The target was a thioredoxin family protein from Succinivibrionaceae.

Target sequence: MSLAINSAADFEREVLGATGQVFAFFTAKWCPYCRIQVPRIEELASKLNFTLDMVDVDAAAGVDDRYDVQTIPSLLVFKEGKLCAREMVAYMQPHELEQWVQAQL

Starting nanobody, numbered sequentially like the target: EVQLVESGGGLVQPGGSLRLSCAASGGAISDFYVGWFRQAPGKEREFVAAIDASNGVTAYADSVKGRFTISADNSKNTAYLQMNSLKPEDTAVYYCAKAQVKRVSDWGQGTLVTVSS

Co-folded model of the target and the binder:
């Protein structure tokens, strides 16, 4: 199940305040590679049953800077509110994206 | 720092076609994504299309997919938005903008497109 994060407050509550693991996908509506990778990561979230939060960098201003997210789309993995893994995923093939995600589970 | 100038807007009948241009100066369009956005009266500015001019990767809003085509000519430092099968709902001021990494900036002044009989 994916959740839209449209503010820093949403991020604090849904990503940092979550018990367990959260995959935070940093995206924007104008981002061509995001449009490619979103359906892929959403399919994986359903198939592998992990929590996926979609962080809109324009709406959730400042969250990307807080975590030094320089490139979108990027995938950041949190456990118990702490960042555990991160990767720029713009150019990943579907196989590579799935492998990286599985390694974090 | 990058200057973007839109052109090609005008009045067109429903079902008609129009091509918008976004001419860039102060930077090469191959160094950033070029995005088209639009704003209808009383509505928020919405995304239309974007292109990474360095490799031709594109993205479109669902409302224009199959009808609009974004392209870039790096030798002319210009991006284009080909708009086909135009509907009255496409009536808006169209803006191009620089999109790089994770920010949108350097908005153009806009070009008005009116789709009306």
């Amino acid at each position: 199940m994916s959740l839209a994060i449209n503010s820093a407050a949403d991020f604090e509550r849904e990503v940092l305040g979550a018990t367990g693991q959260v995959f935070a996908f940093f995206t924007a509506k104008w981002c061509p590679y995001c449009r490619i990778q979103v359906p892929r990561i959403e399919e994986l979230a359903s198939k592998l049953n992990f929590t996926l939060d979609m962080v809109d960098v324009d709406a959730a201003a400042g969250v990307d800077d807080r975590y030094d997210v320089q490139t979108i789309p990027s995938l950041l993995v949190f456990k118990e509110g702490k960042l555990c893994a991160r990767e720029m995923v713009a150019y990943m093939q579907p196989h590579e994206l799935e492998q990286w995600v599985q390694a974090q589970l | 720092e990058v200057q973007l100038v839109e052109s090609g807007g005008g009045l067109v009948q429903p079902g008609g076609s129009l091509r918008l241009s976004c001419a860039a100066s102060g930077g090469a369009i191959s160094d950033f994504y070029v995005g088209w956005f639009r704003q209808a009266p009383g509505k928020e500015r919405e995304f239309v299309a974007a292109i990474d001019a360095s490799n031709g990767v594109t993205a479109y809003a669902d409302s224009v997919k199959g009808r609009f085509t974004i392209s870039a000519d790096n030798s002319k430092n210009t991006a284009y938005l080909q708009m086909n099968s135009l509907k009255p709902e496409d009536t808006a001021v169209y803006y191009c903008a620089k999109a790089q990494v994770k920010r949108v900036s350097d908005w153009g002044q806009g070009t008005l497109v009116t789709v009306s009989s």

All structures and binding effects described here were computed, not measured.

The first step changed the binder's Ala99 to Gln, and predicted recognition of the target was poorer than in the starting design, which remained the incumbent. Ala99, in CDR3, had rested against target Trp30, whereas the variant could not be placed reliably. A long polar side chain probably fitted badly where a methyl group had met the indole ring.

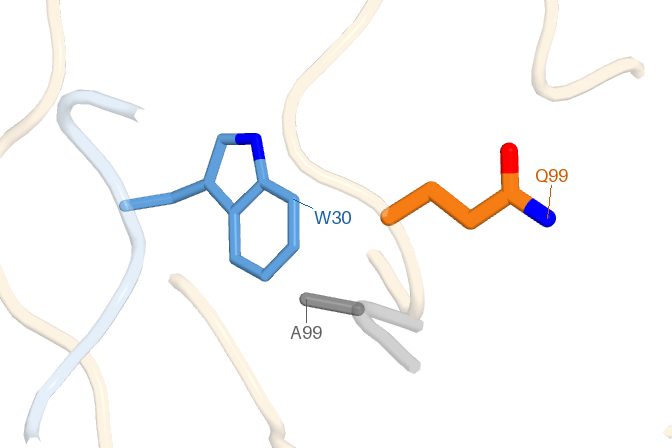
Ala99 to Gln overlaid on the earlier pose beside target Trp30, with the old side chain gray, the new one orange and target residues blue. The close-ups each come from a single predicted structure, whose polar contacts are dashed; the text counts only contacts that most of the models share.

Mutating the binder's Tyr33 to Pro in CDR1 gave essentially no change in predicted affinity, and the incumbent stayed. Tyrosine had touched target Trp30, Pro32 and Tyr33, while proline reached only Pro32. The aromatic ring's wider contacts therefore seemed dispensable.

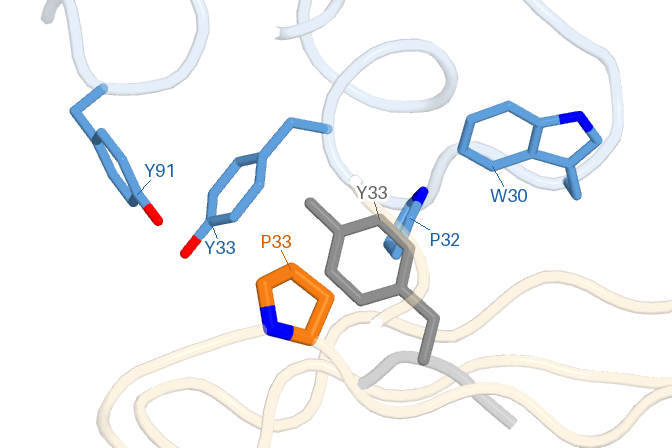
Binder Tyr33 to Pro, with target Trp30, Pro32, Tyr33 and Tyr91.

For binding the target, changing the binder's Tyr33 to Gly was predicted to be detrimental, and it was discarded. The modelled complex became uncertain. Since proline had been tolerated, the position may have needed some side chain against target Pro32, or a less flexible backbone than glycine provides.

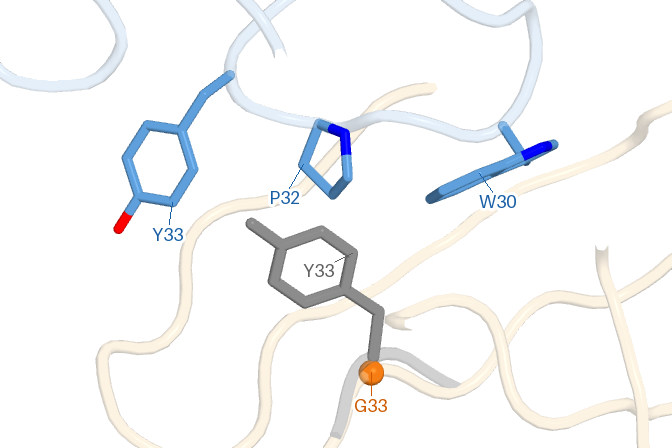
Binder Tyr33 to Gly overlaid on the earlier pose, with target Trp30, Pro32 and Tyr33.

With Asn55 to Gly in CDR2, the binder was predicted to perform better than the incumbent, and this variant replaced it. Asparagine had hydrogen-bonded to target Tyr33, and glycine made no consistent contact, so the contacts did not explain the gain. Glycine may have eased a turn in the loop.

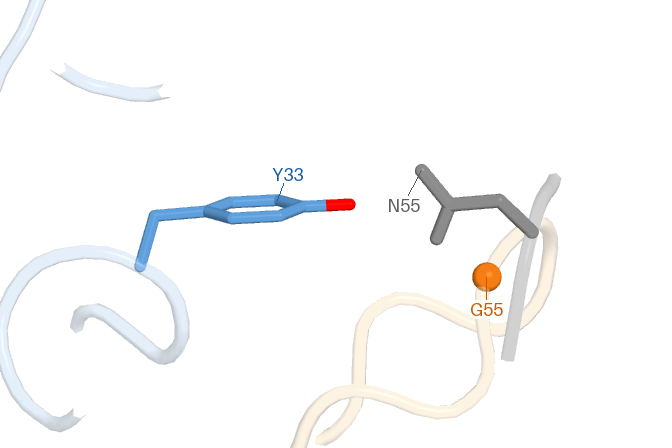
Binder Asn55 to Gly, with target Tyr33.

The next mutation, Lys102 to Tyr in CDR3, was classed by prediction as strongly affinity-reducing and was rejected. Lysine had formed salt bridges with target Asp64 and Asp65, hydrogen-bonded to the backbone of Val69, and lain against Asp64, Val69, Gln70 and Ile72. With tyrosine, no dependable binding mode emerged. A broad, rigid ring was probably hard to accommodate between the acidic residues and the neighboring target loop.

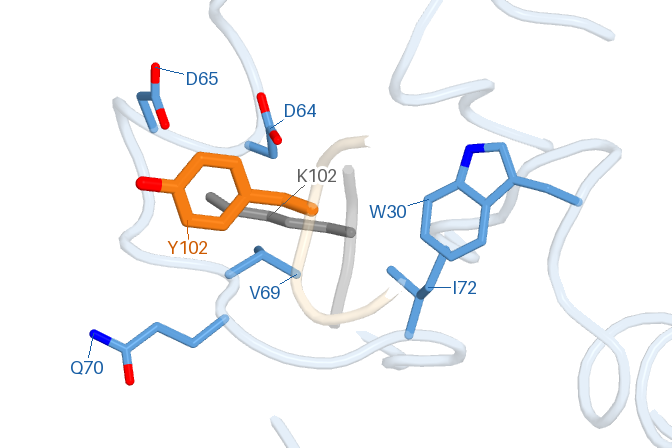
Binder Lys102 to Tyr, with target Trp30, Asp64, Asp65, Val69, Gln70 and Ile72.

In the variant changing Val101 to Gly, predicted recognition improved, and the mutation was carried forward alongside Gly55. This CDR3 valine had leaned on target Thr71. Glycine instead formed a main-chain hydrogen bond with the backbone of target Ile72, although binder Lys102 lost touch with that residue. Removing the branched side chain plausibly let the two backbones approach.

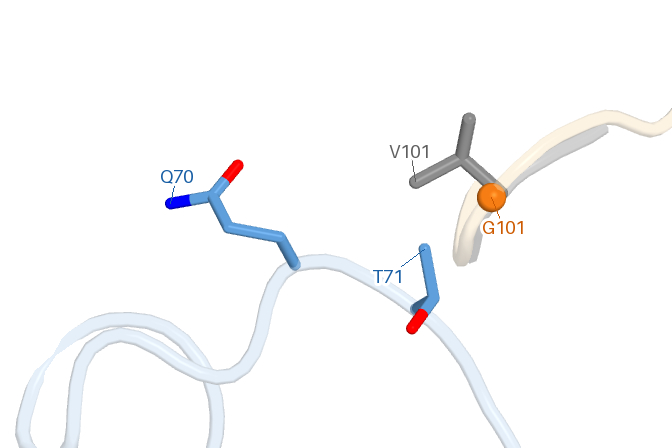
Binder Val101 to Gly, with target Gln70 and Thr71.

Combining Asp52 to Met in CDR2 with Lys102 to Leu brought a large loss in predicted affinity, and neither was kept. Asp52 had touched and hydrogen-bonded to target Tyr33, whereas methionine only grazed Pro32. Leucine lay against target Asp64 and the stretch from Val69 to Ile72, but lacked lysine's salt bridges and hydrogen bond.

Elsewhere, binder Ala50 gained contact with target Pro32, but Gly101 lost its backbone bond, Arg103 its salt bridge to Asp65, and Val104 its contact with Trp30. Replacing polar partners with hydrocarbon was the likely cost, though it could not be assigned to either mutation alone.

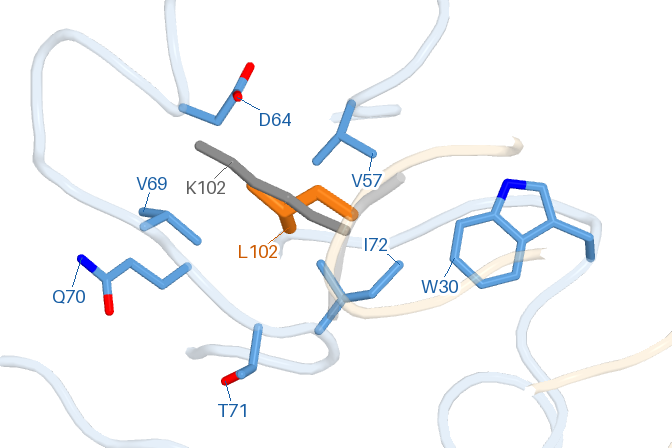
Binder Lys102 to Leu, with target residues including Asp64 and Val69 through Ile72.

As far as predicted binding went, Ala99 to Ile was highly detrimental, so alanine stayed. Isoleucine still touched target Trp30, but binder Val104 no longer did, and Gly101 lost its bond to target Ile72. The extra bulk appeared to displace the rest of CDR3, even though the side chain was hydrophobic.

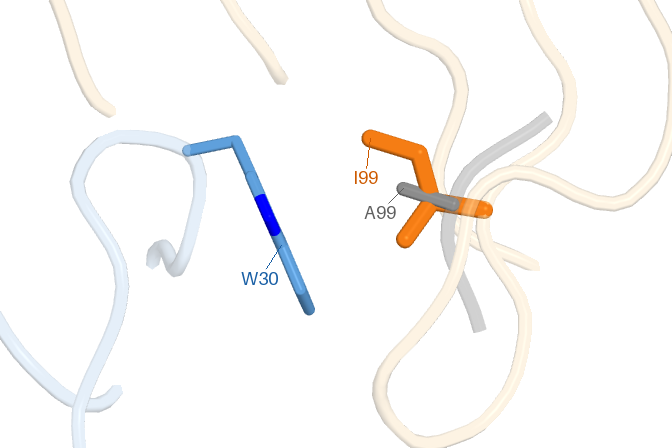
Binder Ala99 to Ile, with target Trp30.

The form changing Ala99 to Asn was predicted to perform far worse than the incumbent and was dropped. Alanine's contact with target Trp30 gave way to an uncertain placement of the binder. Glutamine, isoleucine and asparagine differ in polarity but are all larger than alanine, which pointed to limited space as the common cause.

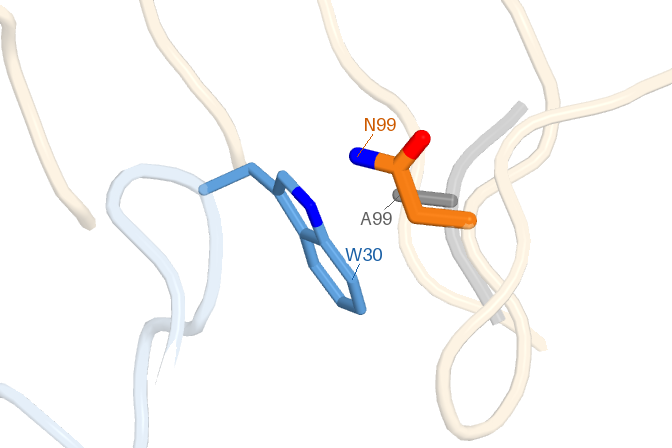
Binder Ala99 to Asn, with target Trp30.

The mutation of Val104 to Thr, also in CDR3, fell into the predicted affinity-reducing class and was not retained. Both residues touched target Trp30. They have nearly the same shape, but threonine carries a hydroxyl in place of a methyl group, which presumably suited the indole face less well.

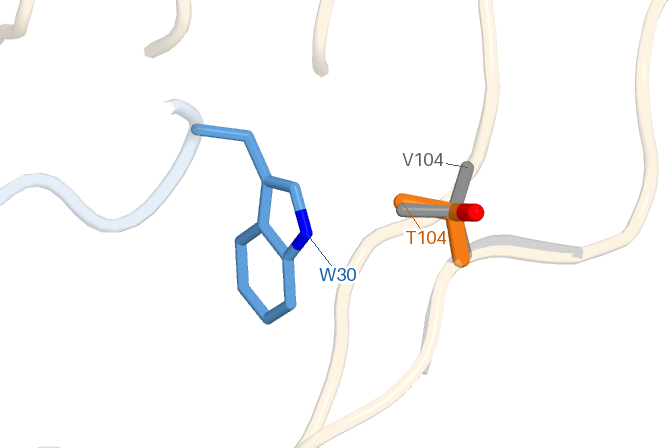
Binder Val104 to Thr, with target Trp30.

After a change of Lys102 to Arg, predicted recognition was about equal to that of the incumbent, which kept its place. Arginine preserved the salt bridges to target Asp64 and Asp65 and the bond to the Val69 backbone, though it packed only against Asp64 and Gln70. The two flexible hydrogen-bond donors seemed to do much the same job.

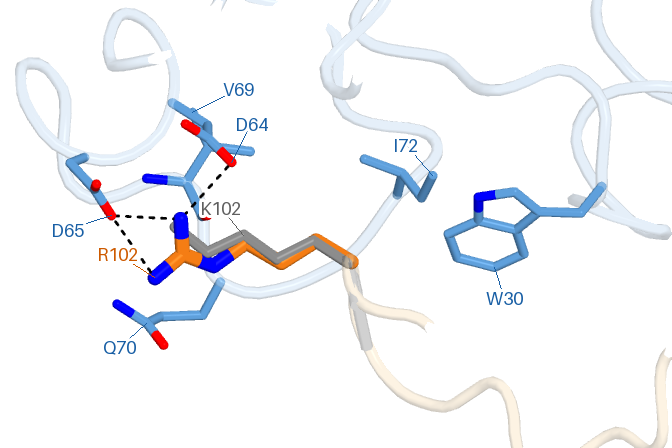
Binder Lys102 to Arg, with target Trp30, Asp64, Asp65, Val69, Gln70 and Ile72.

Pairing the binder's Tyr33 to Thr with Lys102 to Asn yielded a gain in predicted affinity, and both entered the incumbent. Threonine, like proline earlier, kept only the contact with target Pro32. Asparagine gave up lysine's salt bridges but hydrogen-bonded to target Asp64, retained the bond to the Val69 backbone, and lay against Gln70, with which it formed a new backbone-to-backbone bond.

Neither mutation was tested alone, so the credit could not be divided. The result did suggest that position 102 needed no positive charge, at least while binder Arg103 paired with both aspartates.

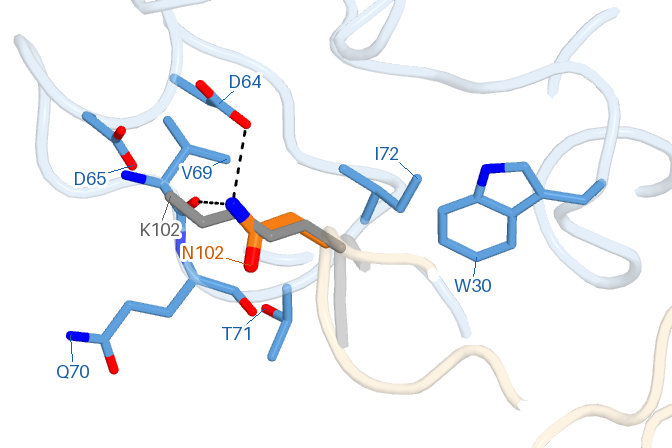
Binder Lys102 to Asn, with target residues including Asp64, Asp65, Val69 and Gln70.

For target binding, Val104 to Met was computed to be detrimental, and valine remained. Methionine still touched target Trp30, so the contacts alone did not account for the loss. Together with the threonine result, it suggested that the site preferred a side chain both compact and nonpolar.

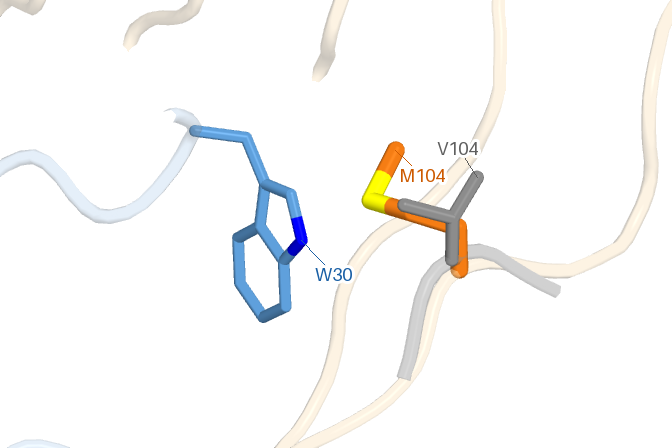
Binder Val104 to Met, with target Trp30.

The form combining Val57 to Tyr in CDR2 with Val104 to Tyr was predicted to perform far worse than the incumbent and was set aside. Val57 had nestled against target Pro32, Tyr33 and Ile36, and Val104 against Trp30, but the variant had no reliable docking position. Either ring, or both, may have crowded a surface that valine fitted.

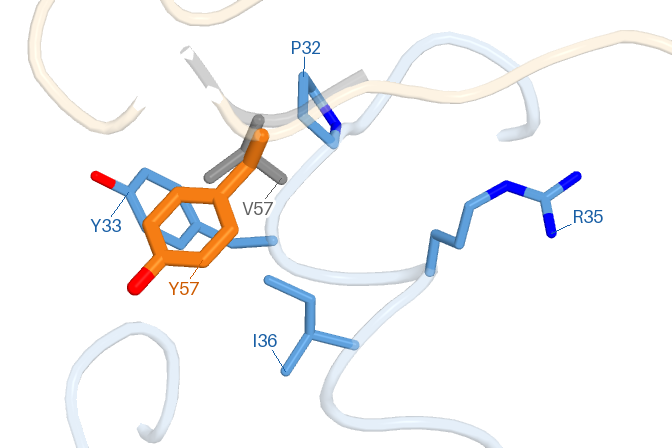
Binder Val57 to Tyr, with target Pro32, Tyr33, Arg35 and Ile36.

The next step, Thr58 to Leu in CDR2, was classified in the computation as strongly affinity-reducing and was rejected. Thr58 had hydrogen-bonded through its backbone to target Arg35, and with leucine the complex could not be modelled with confidence. Leucine has the same backbone groups, so the effect may have been indirect, perhaps through loss of threonine's preference for an extended strand.

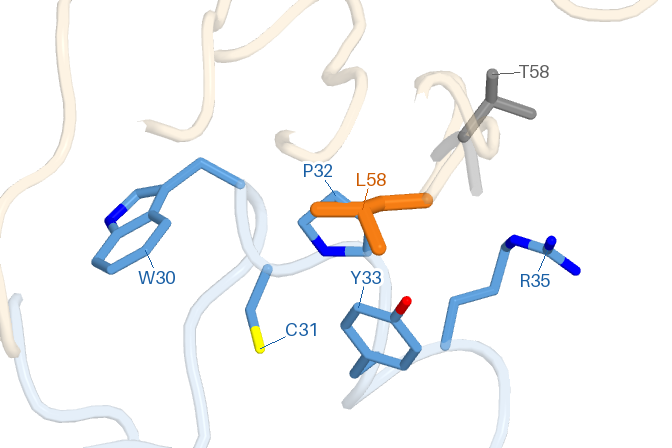
Binder Thr58 to Leu overlaid on the earlier pose, with target Trp30, Cys31, Pro32, Tyr33 and Arg35.

In the variant joining Val57 to Glu with Arg103 to His, predicted recognition was far poorer than in the incumbent, and both mutations were discarded. No trustworthy pose was found. Glutamate brought a charge to the position facing target Pro32, Tyr33 and Ile36. Histidine, shorter and mostly neutral, was unlikely to replace the CDR3 arginine's salt bridges with target Asp64 and Asp65. Either change could have caused the loss.

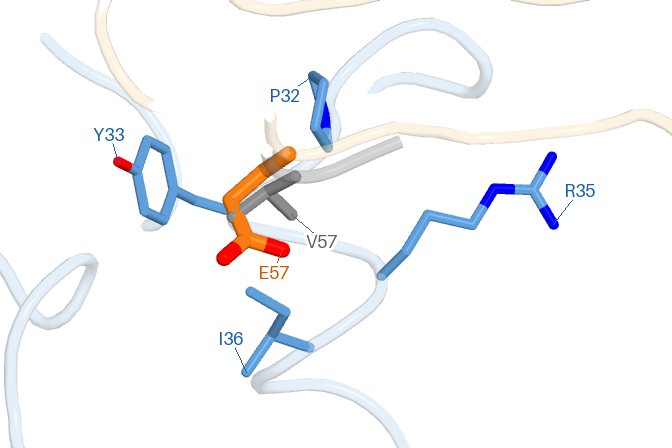
Binder Val57 to Glu, with target Pro32, Tyr33, Arg35 and Ile36.

Changing Asn102 to Thr produced a gain in predicted affinity, and this variant became the incumbent. Threonine kept the hydrogen bond to target Asp64 and lost those to the backbones of Val69 and Gln70, while its packing spread from Gln70 to include Asp64, Val69 and Thr71. It probably succeeded by combining a polar group for the aspartate with a compact, snug fit.

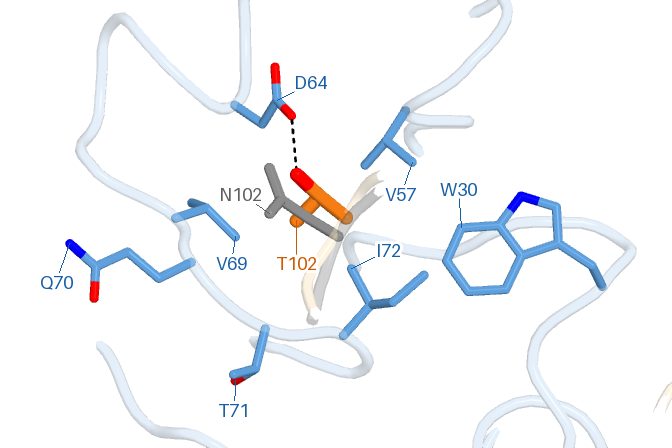
Binder Asn102 to Thr, with target residues including Asp64, Val69, Gln70 and Thr71.

This was the best design overall, predicted to bind far better than the start and with a confidently modelled interface. It carried Tyr33 to Thr, Asn55 to Gly, Val101 to Gly and Lys102 to Thr.

Final sequence: EVQLVESGGGLVQPGGSLRLSCAASGGAISDFTVGWFRQAPGKEREFVAAIDASGGVTAYADSVKGRFTISADNSKNTAYLQMNSLKPEDTAVYYCAKAQGTRVSDWGQGTLVTVSS

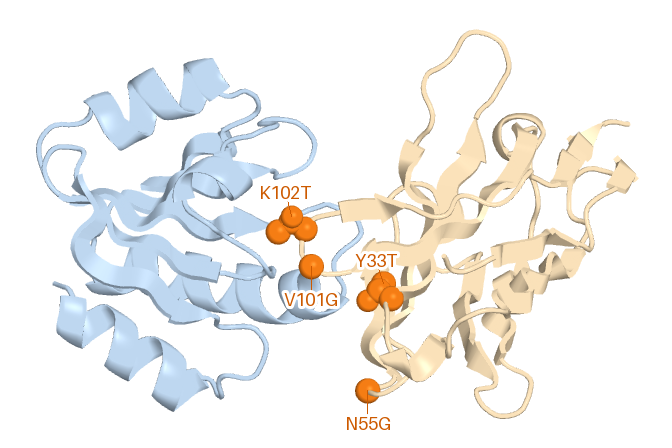
The final complex, with the target pale blue, the binder pale orange and side chains that differ from the start as orange spheres.

The predictions favored a close, largely nonpolar fit around target Trp30, supplied by binder Phe37, Phe47, Ala50, Ala99 and Val104. Position 99 did best as alanine and position 104 as valine. Against target Pro32, Tyr33 and Ile36, they favored keeping binder Val57 and the hydrogen-bonding Asp52, although both were only changed in pairs. Position 33 needed no aromatic ring to meet Pro32, and Thr58 was best retained, its backbone bonded to target Arg35.

At target Asp64 and Asp65, the predictions favored Arg103 for charge pairing and a small hydrogen-bonding residue at 102, best of all threonine. Glycine was preferred at 55 and 101, although neither made a steady contact in the final model. They disfavored larger side chains at 99 and 104, added polarity at 104, glycine at 33 and leucine at 58. Designs with an aromatic or purely hydrophobic residue at 102, or with bulk or negative charge at 57, also fared poorly.